The target is an ABM domain-containing protein.

Target sequence: MSVALMWEARAEAGRGPELLDWARAQALEPPPVRRETFRAPQDRVLVITWWDAPYEAEVPELPAPPPELVSRPPHRWRFEPAD

Starting antibody Fv, with heavy chain (HC) and light chain (LC) each numbered sequentially: VH: DVQLQESGPSLVKPSQTLSLTCSVTGDSIRIGAWSWIRKFPGNRLEYMGYVTKDGRTKYNPSLKSRISITRDTSKNQYYLDLNSVTTEDTATYYCANASGNYWGQGTLVTVSA VL: DIVLTQSPATLSVTPGNSVSLSCRASQSVRSYLHWYQQKSHESPRLLIKYASFRASGIPSRFRGRGRGTRFRLSINSVETEDFGMYFCQQIGKFPYTFGGGTKLEIK

A model of the two together, with the target as the first chain:
């Protein structure tokens, strides 16, 4: 019984590293079973969190970044294991 | 199959440091968060604190600076140190993962002169 | 700290009957509440996570509900293996406090 949450954001041009640092600093309470942070071209940051919870469960989520840091609102999606 | 096992002394004298080890098998402590909880006589449970995969810790304010939770990822173990114990620290100590799915069997630690 | 008040302290029931256990929080914990069972000489066993979702391997006779400050654990048709202590735990605000427990015993 698990759910993965995807949080993806794009920084203002050239501010990807600052967004990455900000995202890595965000504490989640309670902490997830697993948390991984990724960077991608065009100043994008992805955080995936895994939770021992059903797909529908309300679990902690990363907040929206400071508005001045990002070019758009973050994208948020839920996934369940396929395997 | 995930298993947690507490180990350490069963008797500690007042003013000493209580030191316990949690050995984890079937999962890596480099993933998730790992907790210590204790149960006092009379069935009162207290959440003591946790350590995360990136080494961050959070400690119950009731324990102030007496508590330290550390880890050794090469041994897949994490540890509890509780300084300056008194008889009020007599309890059964459990290690557990943060989700609460997996608990050790518990170890009774008695603090007595 | 968020205080969790469990009631009743002791609940006597004849096997086959149903019971409901209460957990009340001193402030909202949204759905961030777990239920545990602890039998004599055993470690706590997670029953319900996030107020209403049964943990793996937990029989369907266990049901949780609630949100905010009021939570209940129901056990339909209590079986002899169900006797023991039941604890709620909030995980919404550190430290993740526990209730004082309800003892479920045979009538």
């Amino acid at each position: 019984m698990s759910v993965a949450l995807m949080w993806e954001a794009r920084a203002e041009a050239g501010r990807g590293p600052e967004l990455l640092d900000w995202a890595r600093a965000q504490a989640l309470e309670p902490p997830p079973v697993r948390r991984e942070t990724f960077r991608a071209p065009q100043d994008r940051v992805l955080v995936i969190t895994w939770w021992d919870a059903p797909y529908e469960a309300e679990v902690p989520e990363l907040p929206a970044p400071p508005p001045e840091l990002v070019s758009r609102p973050p994208h948020r999606w839920r996934f369940e294991p396929a395997d | 199959d995930v298993q947690l096992q507490e180990s350490g002394p069963s008797l500690v004298k007042p003013s000493q440091t209580l030191s316990l080890t949690c050995s984890v098998t079937g999962d890596s402590i480099r993933i998730g968060a790992w907790s210590w909880i204790r149960k006092f006589p009379g069935n009162r449970l207290e959440y003591m604190g946790y350590v995360t995969k990136d080494g961050r810790t959070k400690y119950n304010p009731s324990l102030k600076s007496r508590i330290s939770i550390t880890r050794d990822t090469s041994k897949n173990q994490y540890y509890l140190d509780l300084n300056s114990v008194t008889t009020e620290d007599t309890a059964t100590y459990y290690c557990a993962n943060a989700s609460g799915n997996y608990w050790g069997q518990g170890t009774l630690v008695t603090v007595s002169a | 700290d968020i205080v969790l008040t469990q009631s009743p302290a002791t609940l006597s029931v004849t096997p086959g009957n149903s019971v409901s256990l209460s957990c009340r929080a001193s402030q909202s914990v949204r759905s961030y509440l777990h239920w545990y069972q602890q039998k004599s000489h055993e470690s706590p066993r997670l029953l319900i996570k996030y107020a209403s979702f049964r943990a793996s391997g937990i029989p369907s006779r266990f049901r949780g509900r609630g949100r905010g400050t009021r939570f209940r654990l129901s056990i339909n048709s209590v079986e002899t293996e169900d006797f023991g202590m039941y604890f709620c735990q909030q995980i919404g605000k550190f430290p993740y406090t526990f209730g004082g427990g309800t003892k479920l015993e045979i009538k």

All structures and binding outcomes described here come from computation, and none has been measured.

## HC position 98

Changing A to L at HC position 98, in CDR-H3, is predicted to be highly advantageous. The alanine only grazes the target's P31, while leucine rests against it, as HC T52 now does too. Proline offers a nonpolar ring, and covering it with a longer hydrocarbon side chain plausibly outweighs what is lost: hydrogen bonds from HC G32 to target V33 and from HC N101 to target D52, and HC A33's contact with P31. This candidate becomes the best design so far.

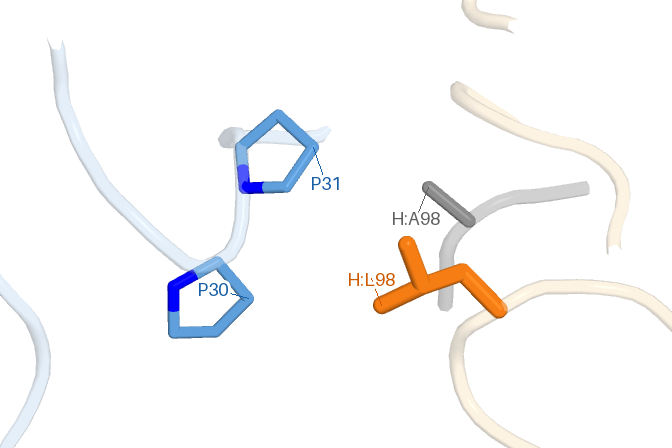
A to L at HC position 98 near target P30 and P31, with the old side chain gray, the new one orange and target residues blue. Dashes in these pictures mark polar contacts in a single prediction; the description keeps to bonds found in a majority of the models.

## HC position 99 and LC position 30

Pairing S to L at HC position 99 with R to L at LC position 30 makes predicted binding much weaker. HC S99 hydrogen-bonds to the target's D52, and LC R30 forms a salt bridge with its E58. Leucine can do neither, which may explain why no reliable binding pose emerges. Either substitution could be responsible, and both are dropped.

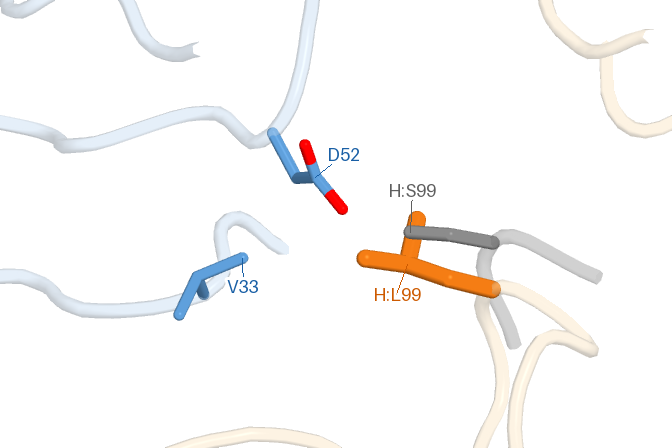
S to L at HC position 99, with target V33 and D52.

## LC positions 53 and 96

F to L at LC position 53, together with Y to R at LC position 96, is expected to reduce affinity sharply. LC F53 lies against target P54, E56 and A57, while LC Y96 hydrogen-bonds to target E29 and touches P30. The candidate has no convincing bound structure. Arginine could in principle pair with glutamate, but losing these broad aromatic surfaces may matter more.

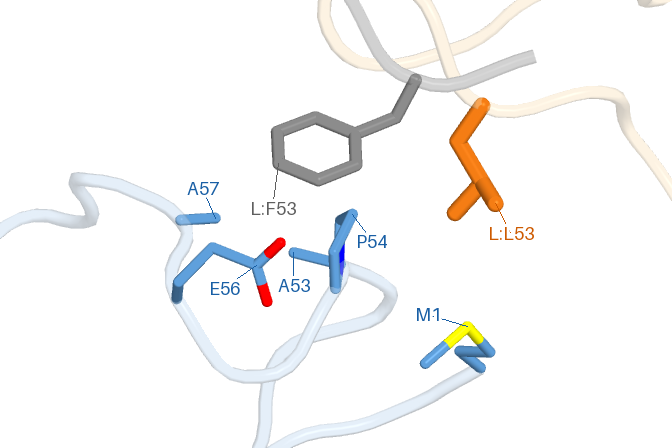
F to L at LC position 53, with target A53, P54, E56 and A57.

## HC position 33

A to V at HC position 33 is predicted to be tolerated, leaving binding about the same. In the best design so far, this CDR-H1 alanine has no consistent contact with the target. Valine reaches target P31, and LC Y32 picks up target P30. The extra nonpolar contact brings no clear benefit, so alanine stays.

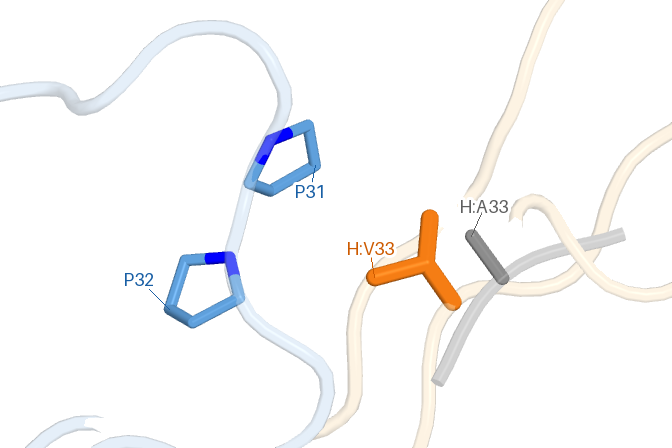
A to V at HC position 33, with target P31 and P32.

## LC positions 94 and 96

Predicted binding is far weaker with F to K at LC position 94 and Y to H at LC position 96. In CDR-L3, F94 only brushes the target's E29, whereas Y96 hydrogen-bonds to it and sits against P30. No dependable pose is found after the change. Histidine may be too short to stand in for tyrosine, though the lysine could also be at fault.

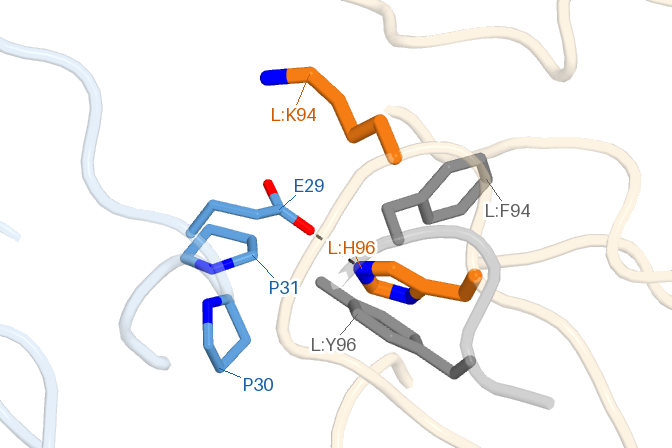
F to K at LC position 94 and Y to H at LC position 96, with target E29, P30 and P31.

## HC position 32 and LC position 32

This candidate combines G to D at HC position 32 with Y to L at LC position 32, and predicted affinity is essentially unchanged. The aspartate leans on target V33, which glycine hardly touches, and HC K58 gains contact with target E29. Meanwhile, leucine largely gives up the tyrosine's contacts with target E58, V59 and P60, including a backbone hydrogen bond, and LC R30 loses its salt bridge to E58. Gains and losses may cancel. Neither substitution is kept.

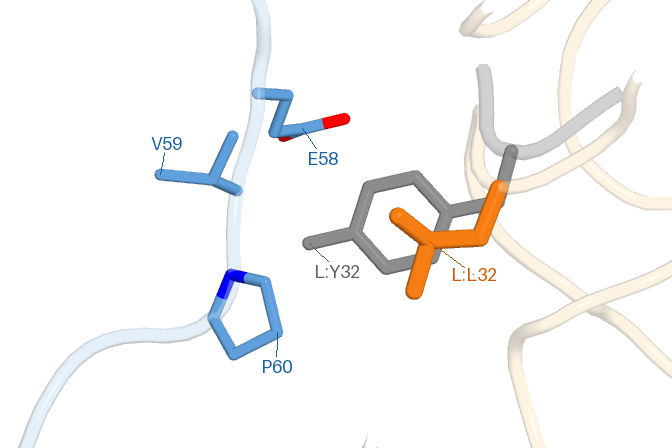
Y to L at LC position 32, with target E58, V59 and P60.

## HC position 56

R to Y at HC position 56 is predicted to be tolerated, with no real gain or loss. Neither side chain makes lasting contact with the target from this CDR-H2 position, so the new ring seems to have nothing to engage. Arginine remains.

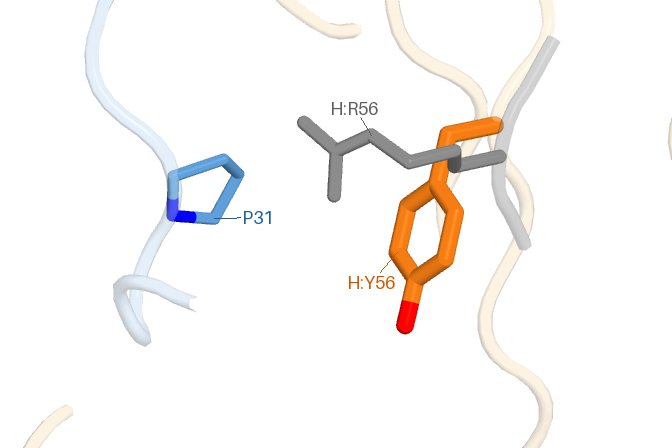
R to Y at HC position 56, with target P31.

## LC positions 31 and 50

S to Y at LC position 31 plus Y to L at LC position 50 is predicted to be severely damaging. LC S31 sits at the fringe of target E58, and LC Y50 covers target A53, A57 and V59. The candidate cannot be placed on the target with confidence. Leucine may cover that nonpolar patch poorly, or the new tyrosine may crowd the neighboring loop.

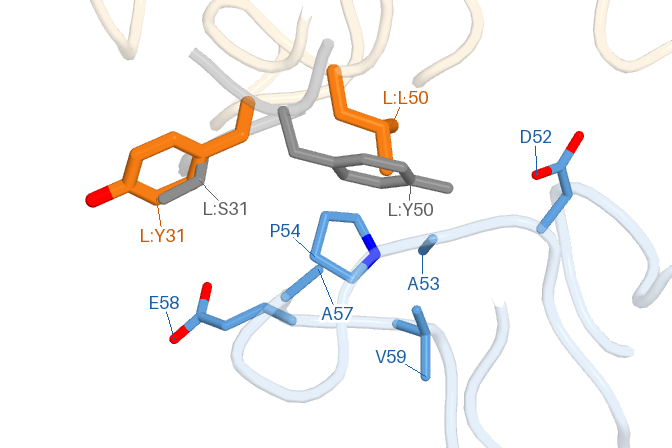
S to Y at LC position 31 and Y to L at LC position 50, with target A53, A57, E58 and V59.

## LC positions 50 and 91

With Y to Q at LC position 50 and I to P at LC position 91, affinity is expected to fall steeply. The antibody adopts a different pose. LC Q50 meets target V33 instead of the A53, A57 and V59 patch, and LC P91 makes a backbone hydrogen bond with target M1, where isoleucine had lightly touched P30. Polar glutamine may be a poor match for the original patch, and proline may reshape CDR-L3. The best design so far stands.

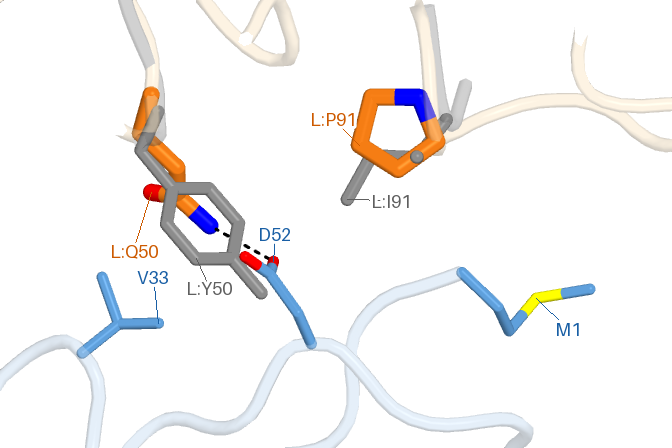
Y to Q at LC position 50 and I to P at LC position 91, with the old binder laid onto the new pose near target M1, V33 and D52.

## HC positions 32 and 101

G to N at HC position 32 and N to Q at HC position 101 together give much weaker predicted binding. HC N32 adds a hydrogen bond to the backbone of target P32 and contact with target V33, while HC Q101 loses only a marginal contact with target D52. These contacts do not explain so large a drop, and both substitutions are discarded.

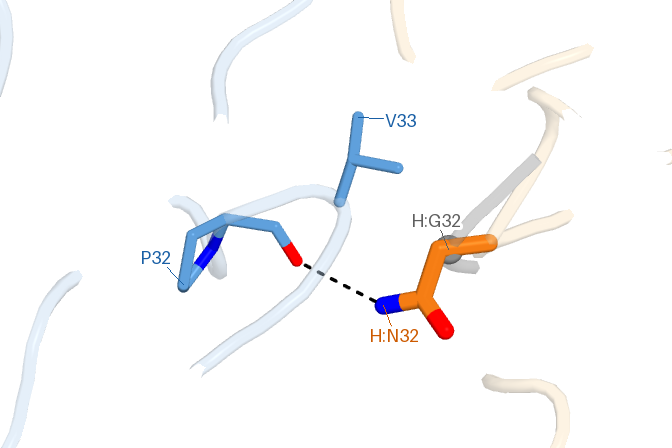
G to N at HC position 32, with target P32 and V33.

## HC position 50

On its own, Y to H at HC position 50 is predicted to be very damaging. This CDR-H2 tyrosine hydrogen-bonds to target E29 and lies against both E29 and P31. With histidine, no reliable pose remains. A smaller, more polar ring probably cannot cover the proline as well, so tyrosine is retained.

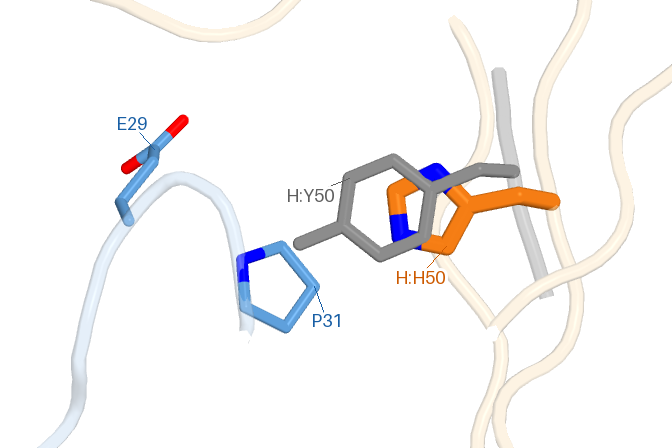
Y to H at HC position 50, with target E29 and P31.

## HC positions 33 and 52

Combining A to V at HC position 33 with T to L at HC position 52 is expected to enhance affinity. Valine again reaches target P31, and leucine replaces threonine against the same ring, making its surroundings more hydrophobic. Since the valine alone made little difference, the leucine appears to matter, by itself or in partnership.

HC G32 regains its backbone hydrogen bond with target V33, HC K53 forms a salt bridge with target E36, and LC Y32 reaches target P30. HC Y50 loses its hydrogen bond to E29, suggesting that its ring is the more important feature. This is now the best design so far.

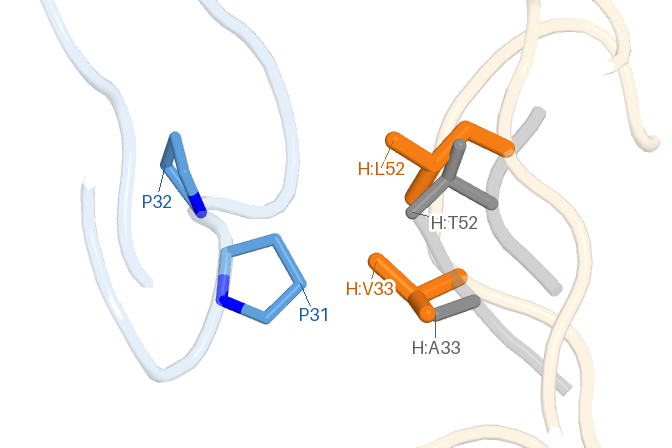
A to V at HC position 33 and T to L at HC position 52, with target P31 and P32.

## LC positions 30 and 96

R to Y at LC position 30, alongside Y to R at LC position 96, greatly weakens predicted binding. The pair removes the arginine that forms a salt bridge with target E58 and the tyrosine that engages target E29 and P30, and no credible pose results. Each side chain seems suited to its original location, though their separate contributions are unresolved.

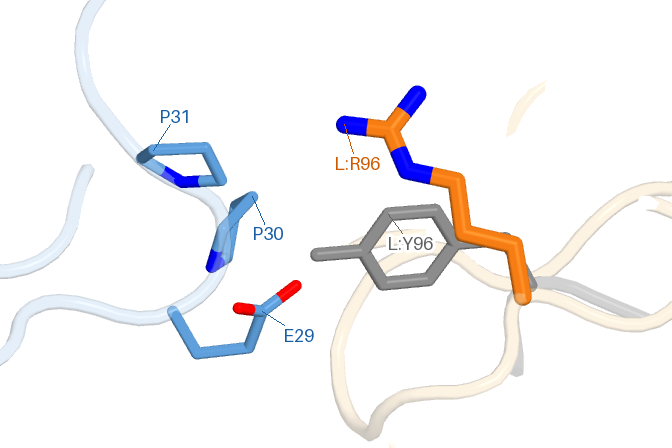
Y to R at LC position 96, with target E29, P30 and P31.

## LC positions 50 and 96

Y to F at LC position 50 with Y to G at LC position 96 is expected to reduce affinity. Phenylalanine preserves the contacts with target A53, A57 and V59, but glycine leaves target E29 and P30 without their tyrosine partner. HC Y50 and LC F94 gain contacts with E29, while HC K53 loses its salt bridge to target E36. The missing side chain at LC position 96 is the likelier cause, although it is not tested alone. Both tyrosines stay.

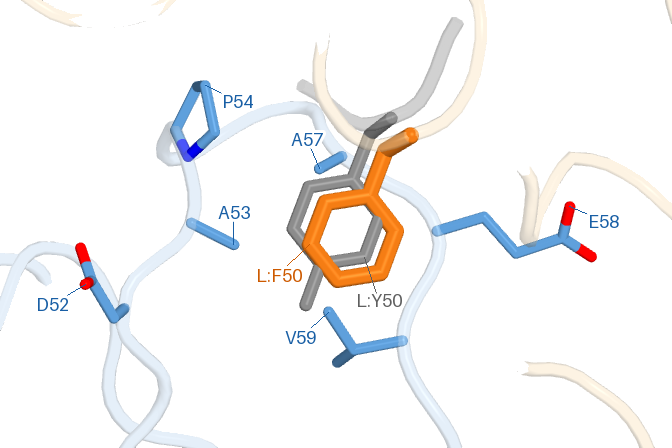
Y to F at LC position 50, with target A53, A57 and V59 among the residues drawn.

## HC position 56 revisited

Predicted binding is stronger with R to E at HC position 56. Neither residue contacts the target consistently, so direct contacts do not account for the gain. Elsewhere, HC I31 settles against target V33 and LC F94 gains a backbone hydrogen bond to target E29. Because tyrosine here was neutral, the negative charge may act indirectly, perhaps on the shape of CDR-H2. The glutamate joins the best design so far.

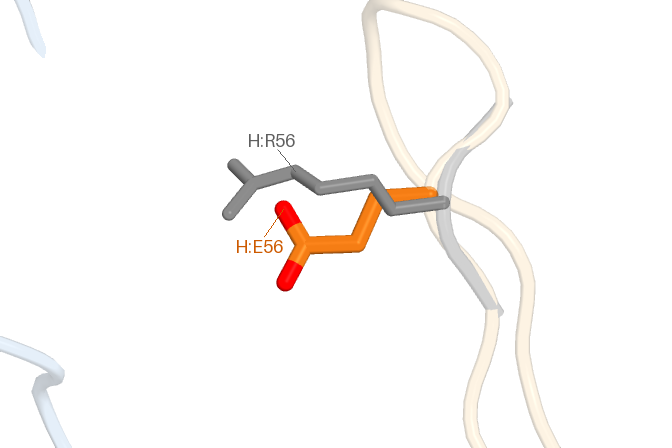
R to E at HC position 56, with no target residue close enough to be drawn.

## HC positions 53 and 99

K to Y at HC position 53 together with S to G at HC position 99 is predicted to be advantageous. The lysine by now only skims target R35, whereas tyrosine lies against target V33 and R34. An aromatic ring plausibly suits this strand better than a positive charge near its arginines. Glycine gives up the serine's hydrogen bond to target D52, so that bond appears dispensable. LC K49 gains contact with target P54, and HC K58 loses its salt bridge to target E29. Both substitutions are kept, and the credit cannot be divided between them.

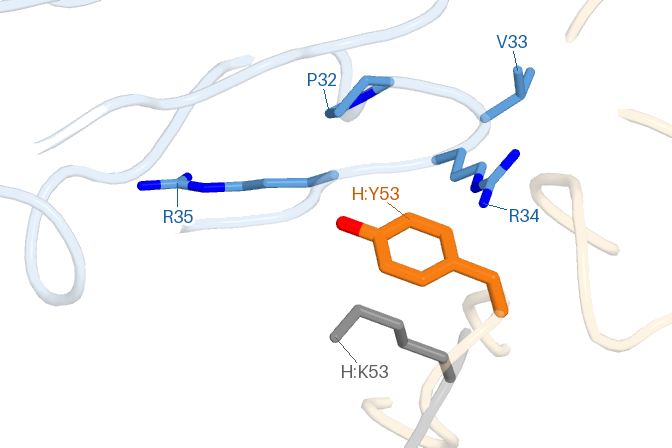
K to Y at HC position 53, with target P32, V33, R34 and R35.

## The resulting design

The best design overall carries HC V33, L52, Y53, E56, L98 and G99, with the LC unchanged. It has a confidently modelled interface and is predicted to bind far more strongly than the starting antibody.

Final sequence: VH: DVQLQESGPSLVKPSQTLSLTCSVTGDSIRIGVWSWIRKFPGNRLEYMGYVLYDGETKYNPSLKSRISITRDTSKNQYYLDLNSVTTEDTATYYCANLGGNYWGQGTLVTVSA VL: DIVLTQSPATLSVTPGNSVSLSCRASQSVRSYLHWYQQKSHESPRLLIKYASFRASGIPSRFRGRGRGTRFRLSINSVETEDFGMYFCQQIGKFPYTFGGGTKLEIK

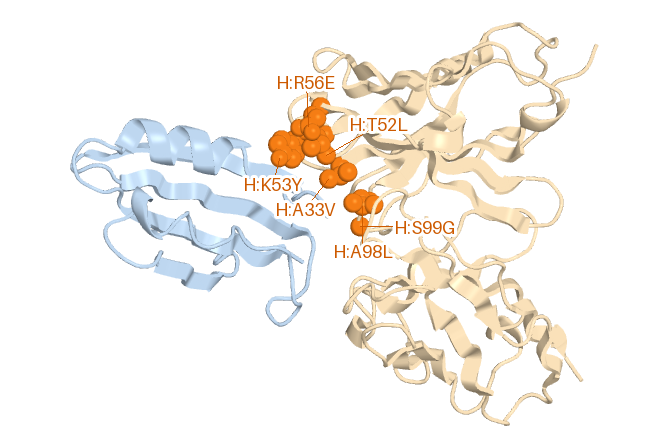
The whole final complex, with the target pale blue, the binder pale orange and side chains that differ from the start as orange spheres.

## What this target wants

Above all, the predictions favor a hydrophobic enclosure for the target's P31, built from HC V33, Y50, L52 and L98. On the adjacent strand, they favor HC I31 and an aromatic HC Y53 against target V33, with HC G32 supplying a backbone hydrogen bond. Glutamate is preferred at HC position 56, for reasons that remain unclear.

On the LC, they favor keeping aromatic rings: Y96 against target E29 and P30, Y50 over target A53, A57 and V59, and F53 along target P54, E56 and A57. Positive side chains meet the target's acidic residues, with LC K49 at D52 and LC R30 and R67 at E58. LC substitutions were only tried in pairs, so each position's importance is less certain.

The predictions argue against histidine at HC position 50, and against combinations that replace LC Y96 or LC R30 or remove the ring at LC position 50. At this site, they tend to reward close nonpolar packing, even at the cost of a hydrogen bond.